# A nanobody against a death-on-curing family toxin

The target was a type II toxin-antitoxin system death-on-curing family toxin from a Candidatus Aenigmatarchaeota archaeon: MTSHLTFENILELNRVLINQFGDGPAEIKDIGTLEFIIDKASMAKDIYREAAILLYEINTKHPFWGGNKRTAFEAAKIFLRSNNIKIKIDYDEALKFINKMASGKITYQKTLEWIKEIVVK

The starting nanobody, our first reference, was: EVQLVESGGGLVQAGESLRLSCAASGSTFFIEEMGWYRQPPGKQREGVAAIDKLDPPKYAESVKGRFAISKANAKNTVYLQMNSLRPEDTAVYYCKVLLVGRDYWGQGTQVTVSS

Predicted complex (target, then binder):
């Protein structure tokens, strides 16, 4: 049974990350966008696709005023850990990948492939 | 944030036991790891024990078999059971949580073991 992140989980995550890094107000810009992303992710075929949707959609559709990249990345990580999936991440490489994704250079499919690569067997 | 409240320190004789507690409050859903560090007099702070969801508890070699870390998830509280205490265990013990990639520290609780 999959443990899903709630709307409230992701709101609080953004708040925590803004407090840690100081990138503007910890406020949601578009409630409907975040609700849609969560609904879409919950309908994913498997845990890896759900993580990839969270990462990709938050990072590209920007439901928050600030911290969208960090929120997207950490939401995917927390979702995987909540479902007992261990990951190994080189943070410098992850940052480069996530920046490319935010600029439109990484597709959803490449995001899914990356999620599967960081999983520890 | 997260706020950490440590308790359970004190003065004991060698061979006795103490149990430390650390209660976390705030954004606790996102805690990745909870653990204990200690700073002996005149020395650098050192890791003692850590617990997370996915891995077995980890211990410093000097405390293996004597100390046990555990977590009461409903209370977001981590415990350190310290048995067979030695004078060398004398230190300020700090609770630490790893929350979304960043460390948060308690104020510390003194443990003194007399011979």
């Amino acid at each position: 049974m999959t443990s899903h992140l709630t709307f409230e989980n992701i709101l609080e995550l953004n708040r925590v990350l803004i407090n840690q890094f100081g990138d503007g107000p910890a406020e949601i810009k578009d409630i409907g966008t975040l609700e849609f992303i969560i609904d879409k992710a919950s309908m994913a075929k498997d845990i890896y696709r759900e993580a990839a949707i969270l990462l990709y959609e938050i990072n590209t559709k920007h439901p928050f005023w600030g911290g969208n990249k960090r929120t997207a990345f950490e939401a995917a990580k927390i979702f995987l850990r909540s479902n007992n999936i261990k990951i190994k991440i080189d943070y410098d490489e992850a940052l480069k990948f996530i920046n490319k994704m935010a600029s439109g250079k990484i597709t959803y499919q490449k995001t899914l492939e990356w999620i599967k690569e960081i999983v520890v067997k | 944030e997260v706020q950490l409240v440590e308790s359970g320190g004190g003065l004991v004789q060698a061979g006795e036991s103490l149990r430390l507690s650390c209660a976390a409050s705030g954004s606790t859903f996102f805690i990745e790891e909870m653990g204990w560090y200690r700073q002996p007099p005149g020395k650098q702070r050192e890791g003692v024990a850590a617990i997370d969801k996915l891995d077995p508890p980890k211990y410093a070699e000097s405390v293996k078999g004597r100390f046990a870390i555990s977590k009461a998830n409903a209370k977001n509280t981590v415990y350190l059971q310290m048995n067979s205490l030695r004078p060398e265990d004398t230190a300020v013990y700090y609770c630490k949580v790893l929350l979304v990639g960043r460390d948060y520290w308690g104020q510390g609780t003194q443990v003194t073991v007399s011979s």

The site was largely helical, running across target residues 9 to 21 and 74 to 82, with loop residues Leu5 and Asn84 to Lys86 alongside. Numbering is sequential along each chain, not by antibody convention. Every structure and binding effect here was computed, not measured.

## The loop at Lys86 and its neighboring helices

We began in the binder's CDR2, with leucine 54 to isoleucine. What this did, basically, was reduce predicted binding. Both side chains lay against target Arg81, Asn84 and Lys86, so the local contacts offered little explanation. Elsewhere, binder Val100 gained a backbone hydrogen bond to target Gln20, while binder Tyr104 lost its bond there and Phe30 left target Val16.

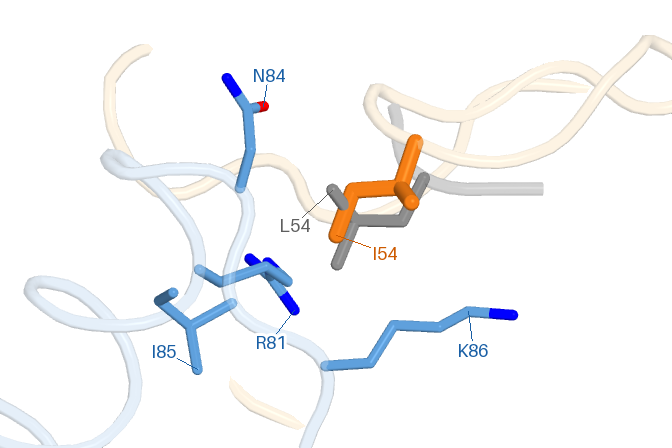
Leucine 54 to isoleucine near target Arg81, Asn84 and Lys86, with the old side chain gray, the new one orange and target residues blue. Throughout, dashed lines are the polar contacts of just the one model drawn; some don't hold up in repeat predictions, and the text doesn't count them.

With threonine 28 to valine, leucine 99 to valine and arginine 102 to phenylalanine, the modelled complex seemed more loosely bound. Binder Thr28 had no lasting contact, but Leu99 and Arg102 had hydrogen-bonded to target Gln20, something a phenylalanine side chain cannot do. The mutant could not be placed reliably, leaving the cause open.

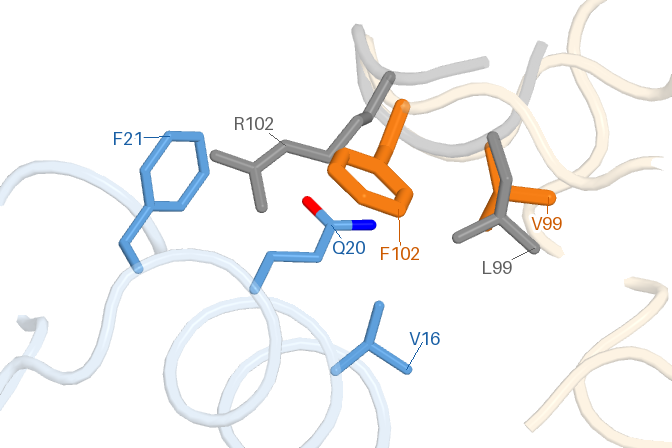
Arginine 102 to phenylalanine and leucine 99 to valine near target Val16, Gln20 and Phe21.

With serine 27 to methionine, leucine 54 to aspartate and valine 100 to histidine, the binder was expected to bind far less tightly. No dependable pose emerged. Binder Ser27 had hydrogen-bonded to target Glu12, and Val100 had sat against target Leu13, Leu17 and Glu74. Crowding by histidine, or a charge replacing the leucine, might also have contributed.

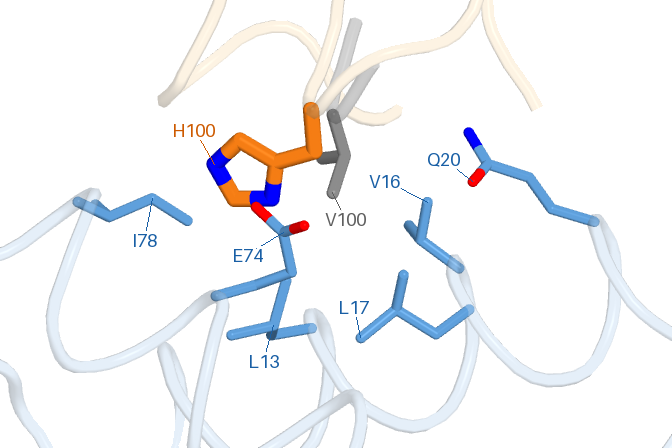
Valine 100 to histidine, overlaid on the earlier pose, near target Leu13, Leu17 and Glu74.

Leucine 54 to valine, alone, was predicted to impair binding severely, and the model found no convincing arrangement. The shorter side chain may not have reached across target Arg81, Asn84 and Lys86. Like isoleucine, it also branches close to the backbone, which might suit this loop poorly.

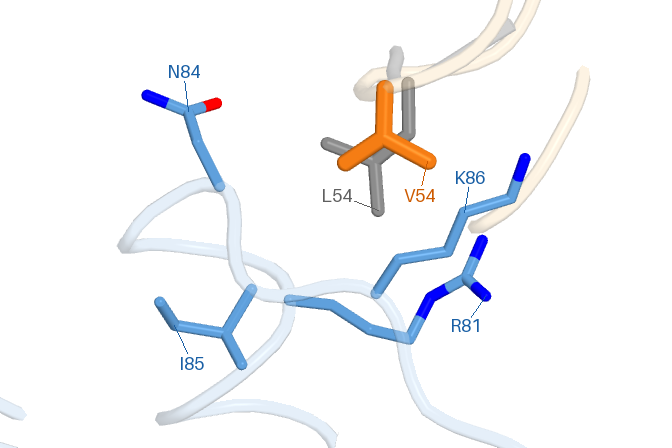
Leucine 54 to valine near target Arg81, Asn84 and Lys86.

## The helix face around Asn9 and Glu12

What happened to predicted binding with serine 27 to glycine, in CDR1, was that it went down. Glycine removed the hydroxyl available to target Glu12 and may have loosened the loop, although the pose was too uncertain to tell.

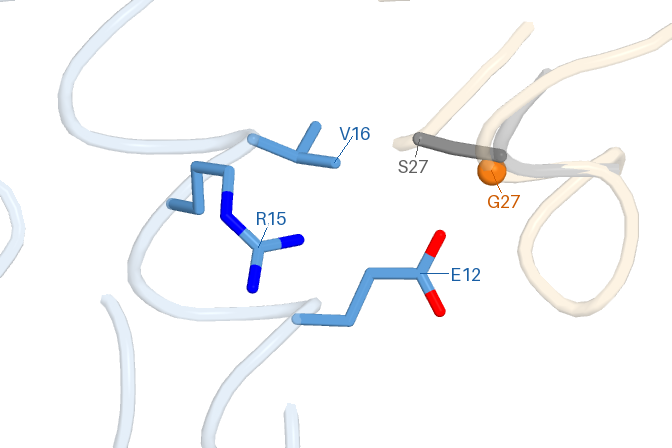
Serine 27 to glycine near target Glu12, Arg15 and Val16.

What phenylalanine 29 to tyrosine, leucine 54 to tyrosine and arginine 102 to glycine did, basically, was cut predicted binding sharply. Binder Phe29 had rested on target Leu5 and Asn9. The mutant added hydroxyls at two packing positions and removed a side chain from target Gln20. Without a trustworthy structure, no substitution could be singled out.

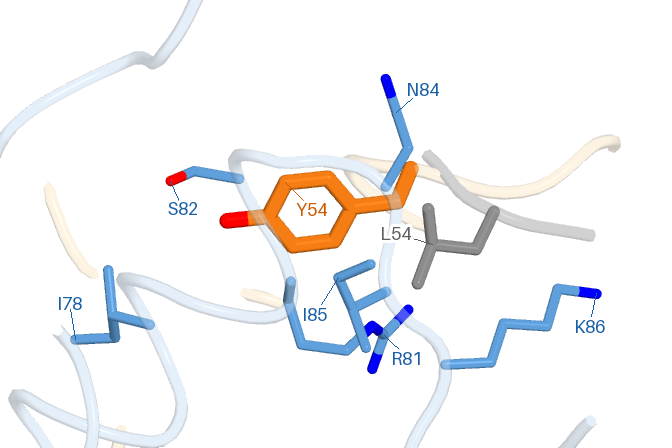
Leucine 54 to tyrosine near target Arg81, Asn84 and Lys86.

With phenylalanine 29 to tryptophan, aspartate 55 to tyrosine and arginine 102 to glycine, the modelled complex seemed far more loosely bound. Its geometry was unresolved, but tyrosine could not have kept binder Asp55's salt bridge to target Lys86, and tryptophan may have been too bulky beside target Leu5.

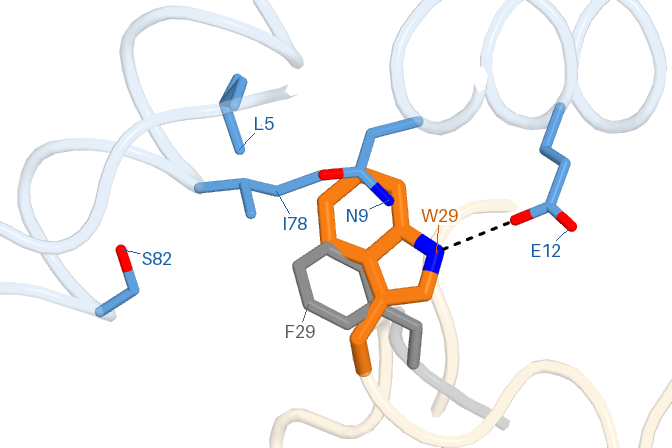
Phenylalanine 29 to tryptophan near target Leu5 and Asn9.

With phenylalanine 29 to tyrosine, aspartate 52 to isoleucine and tyrosine 104 to proline, the binder was expected to bind much less tightly. Binder Asp52 had only grazed target Arg81, while Tyr104 had hydrogen-bonded to target Gln20. Proline could have distorted CDR3, but there was no reliable pose to check.

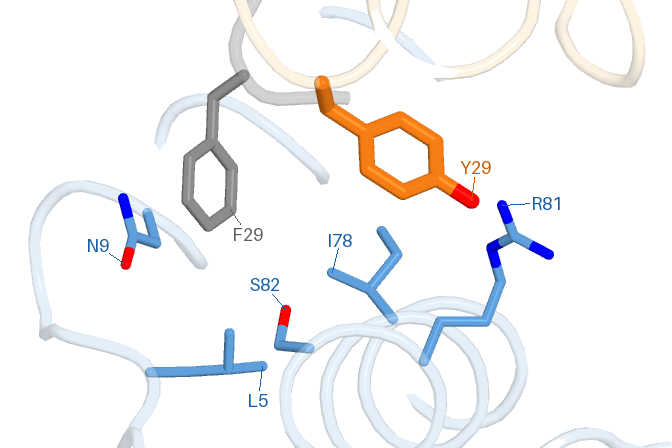
Phenylalanine 29 to tyrosine, overlaid on the earlier pose, near target Leu5 and Asn9.

Phenylalanine 30 to tryptophan was computed to impair binding badly, and left the placement uncertain. Binder Phe30 had nestled among target Asn9, Glu12, Leu13, Val16 and Ile78. That partly hydrophobic pocket presumably fitted a phenyl ring better than the larger indole.

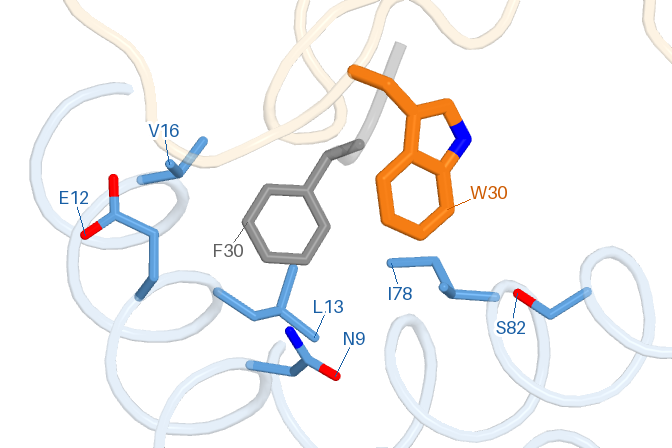
Phenylalanine 30 to tryptophan, overlaid on the earlier pose, near target Leu13, Val16 and Ile78.

With phenylalanine 29 to tyrosine, phenylalanine 30 to proline and tyrosine 104 to valine, predicted binding went down steeply. No credible pose remained. Proline removed the ring from that same pocket and valine could not bond to target Gln20 as tyrosine had, though their effects were inseparable. The starting design remained the reference.

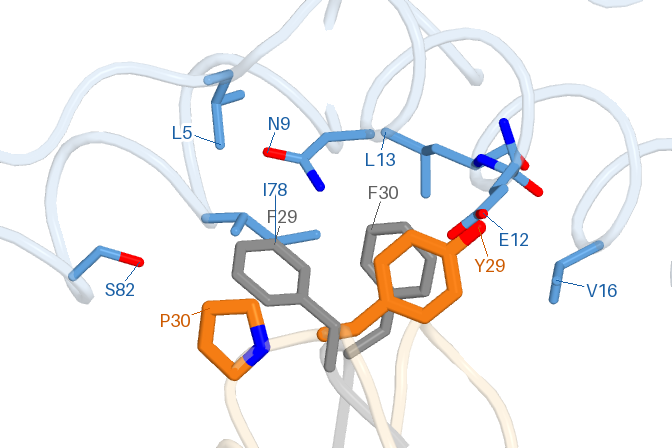
Phenylalanine 29 to tyrosine and phenylalanine 30 to proline near target Leu5, Asn9, Leu13 and Ile78.

## The surface from Leu17 to Lys86

What valine 100 to alanine did, basically, was boost predicted binding. Where valine had pressed on target Leu13, Leu17 and Glu74, alanine only brushed them, along with Val16 and Gln20. Binder Glu32 and Asp52 gained salt bridges to target Lys77 and Arg81, respectively, and binder Arg102 reached target Phe21. Less bulk in CDR3 may have let the surfaces settle together. This mutant became the reference.

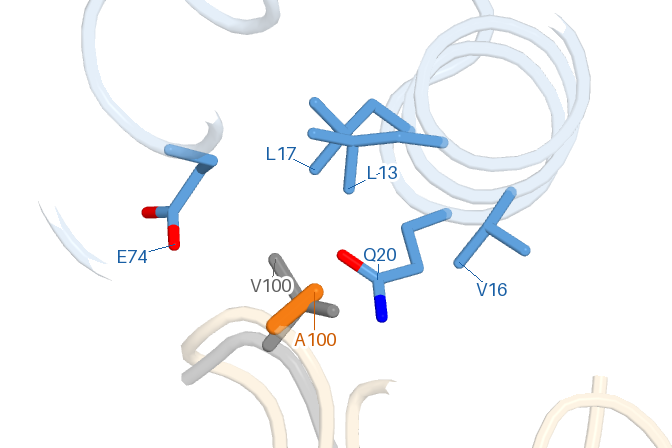
Valine 100 to alanine near target Leu13, Leu17 and Glu74.

With leucine 54 to phenylalanine, the modelled complex seemed more tightly bound. In the reference, leucine covered target Arg81 and Asn84; the ring extended to Ile85 and Lys86. Binder Lys53 also gained hydrogen bonds to target Asn84 and the Arg81 backbone, although binder Phe30 left target Val16. A flat ring plausibly suited the long aliphatic stems of arginine and lysine. We carried it forward with Ala100.

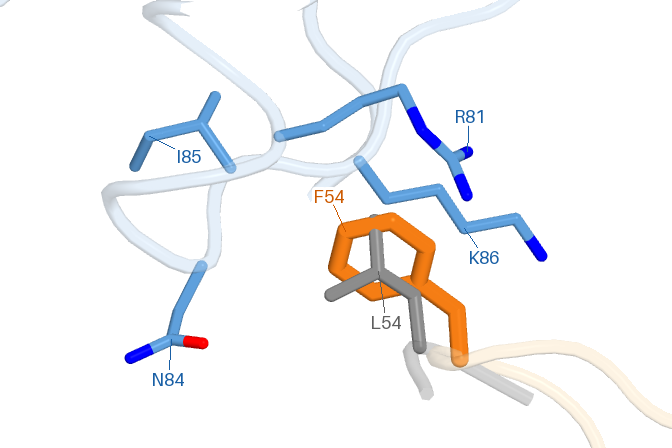
Leucine 54 to phenylalanine near target Arg81, Asn84, Ile85 and Lys86.

With aspartate 55 to glutamine, the binder was expected to bind far less tightly, and could not be positioned with confidence. Glutamine is polar but neutral, which suggested that the charge pairing with target Lys86 mattered.

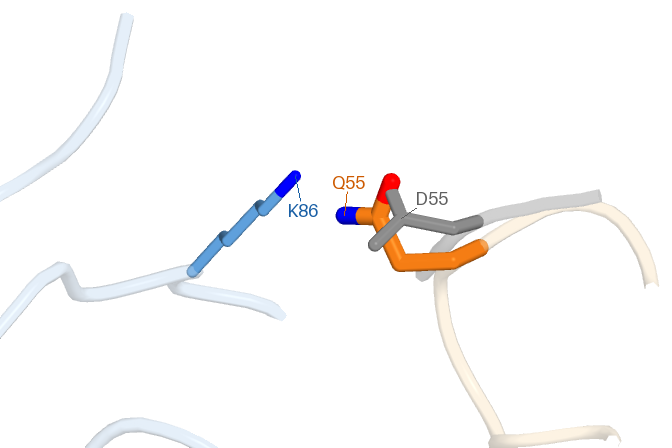
Aspartate 55 to glutamine, overlaid on the earlier pose, near target Lys86.

## The patches around Asn9, Gln20 and Lys86

Together, threonine 28 to valine, phenylalanine 29 to leucine and arginine 102 to valine were predicted to improve binding. Position 28 still made no lasting contact. Binder Leu29 kept target Asn9 but gave up Leu5 and Ile78. Binder Val102 lay against target Gln20 and Phe21, offering nonpolar contact in place of arginine's hydrogen bond, and binder Leu99 lost its backbone bond to Gln20. The contacts did not clearly explain the gain, and no substitution could claim it alone. All three entered the reference.

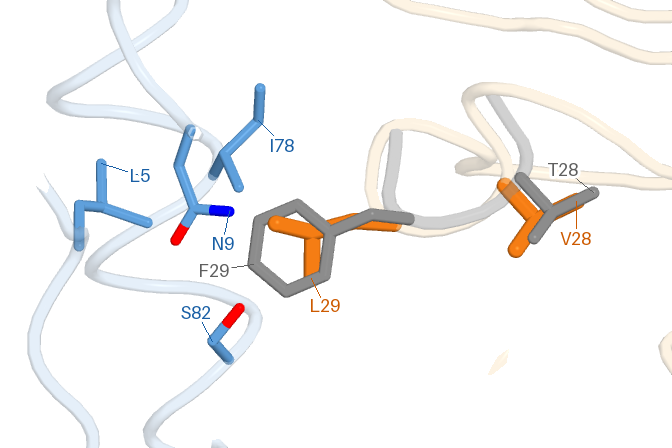
Phenylalanine 29 to leucine and threonine 28 to valine near target Leu5, Asn9 and Ile78.

With aspartate 55 to tryptophan, leucine 99 to histidine and tyrosine 104 to leucine, predicted binding fell a long way. Binder Trp55 leaned on target Lys86 without a salt bridge, His99 made fuller contact with target Val16, and Leu104 lost tyrosine's light touch on Val16 and Gln20. Binder Asp52 paired with target Arg81, but Glu32 lost its backbone bond there. The missing charge at 55 was a likely contributor, given the glutamine mutant.

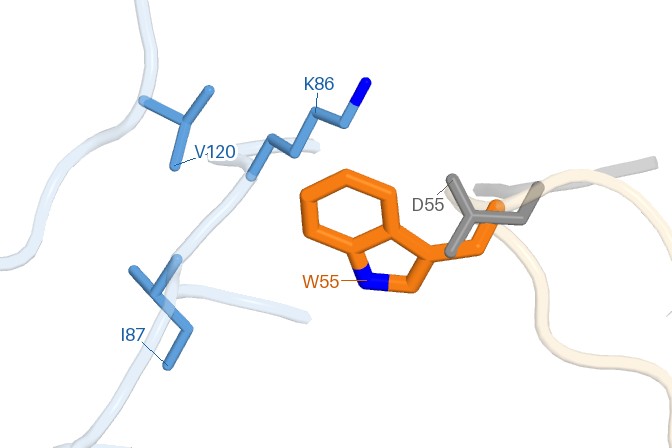
Aspartate 55 to tryptophan near target Lys86, Ile87 and Val120.

What phenylalanine 30 to leucine, phenylalanine 54 to leucine and leucine 99 to valine did, basically, was reduce predicted binding greatly. Binder Leu30 no longer reached target Val16, Leu54 lost target Ile85, and Val102 left target Phe21. New contacts, including binder Val99 against target Val16, apparently did not compensate. Losing the rings was a plausible cause, though the substitutions were not separated here.

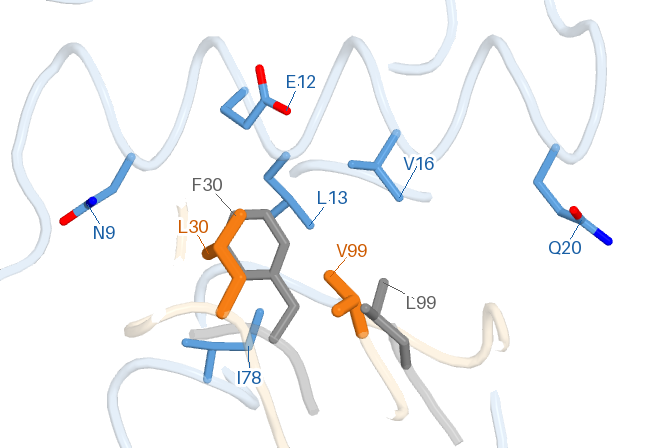
Phenylalanine 30 to leucine and leucine 99 to valine near target Leu13, Val16 and Ile78.

## The whole interface

The best design carried Val28, Leu29, Phe54, Ala100 and Val102, and was predicted to bind far better than the start, with a confidently modelled interface: EVQLVESGGGLVQAGESLRLSCAASGSVLFIEEMGWYRQPPGKQREGVAAIDKFDPPKYAESVKGRFAISKANAKNTVYLQMNSLRPEDTAVYYCKVLLAGVDYWGQGTQVTVSS

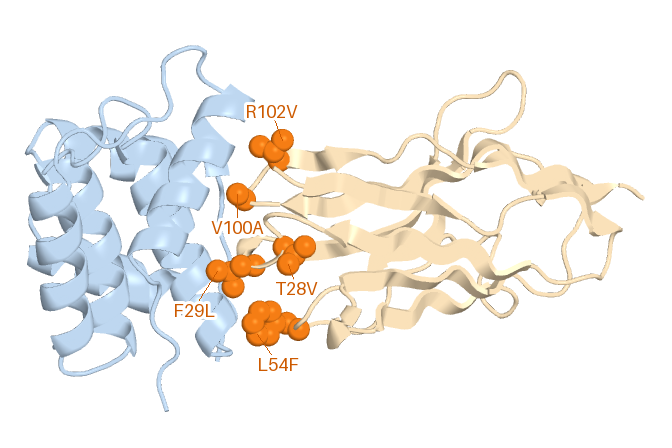
The final complex, with the target pale blue, the binder pale orange and side chains differing from the start as orange spheres.

So what did this target want? In CDR1, the predictions favored a hydrogen-bonding serine at binder position 27, facing target Glu12, and phenylalanine at 30, against target Leu13, Val16 and Ile78. Binder Glu32 paired with target Lys77, though it was never varied. In CDR2, they favored phenylalanine at 54 across target Arg81 and Asn84 to Lys86, flanked by hydrogen bonds from binder Lys53 and a negative charge at 55 for target Lys86. In CDR3, they favored a small residue at 100. Leucine at 29 and valine at 102 had support only as part of a combination.

The predictions argued against glycine at 27, tryptophan at 30, isoleucine or valine at 54, and a neutral residue at 55. Prolines and larger rings at 29 appeared only in combined mutants, all predicted to bind much more weakly, so they warranted caution without individual blame.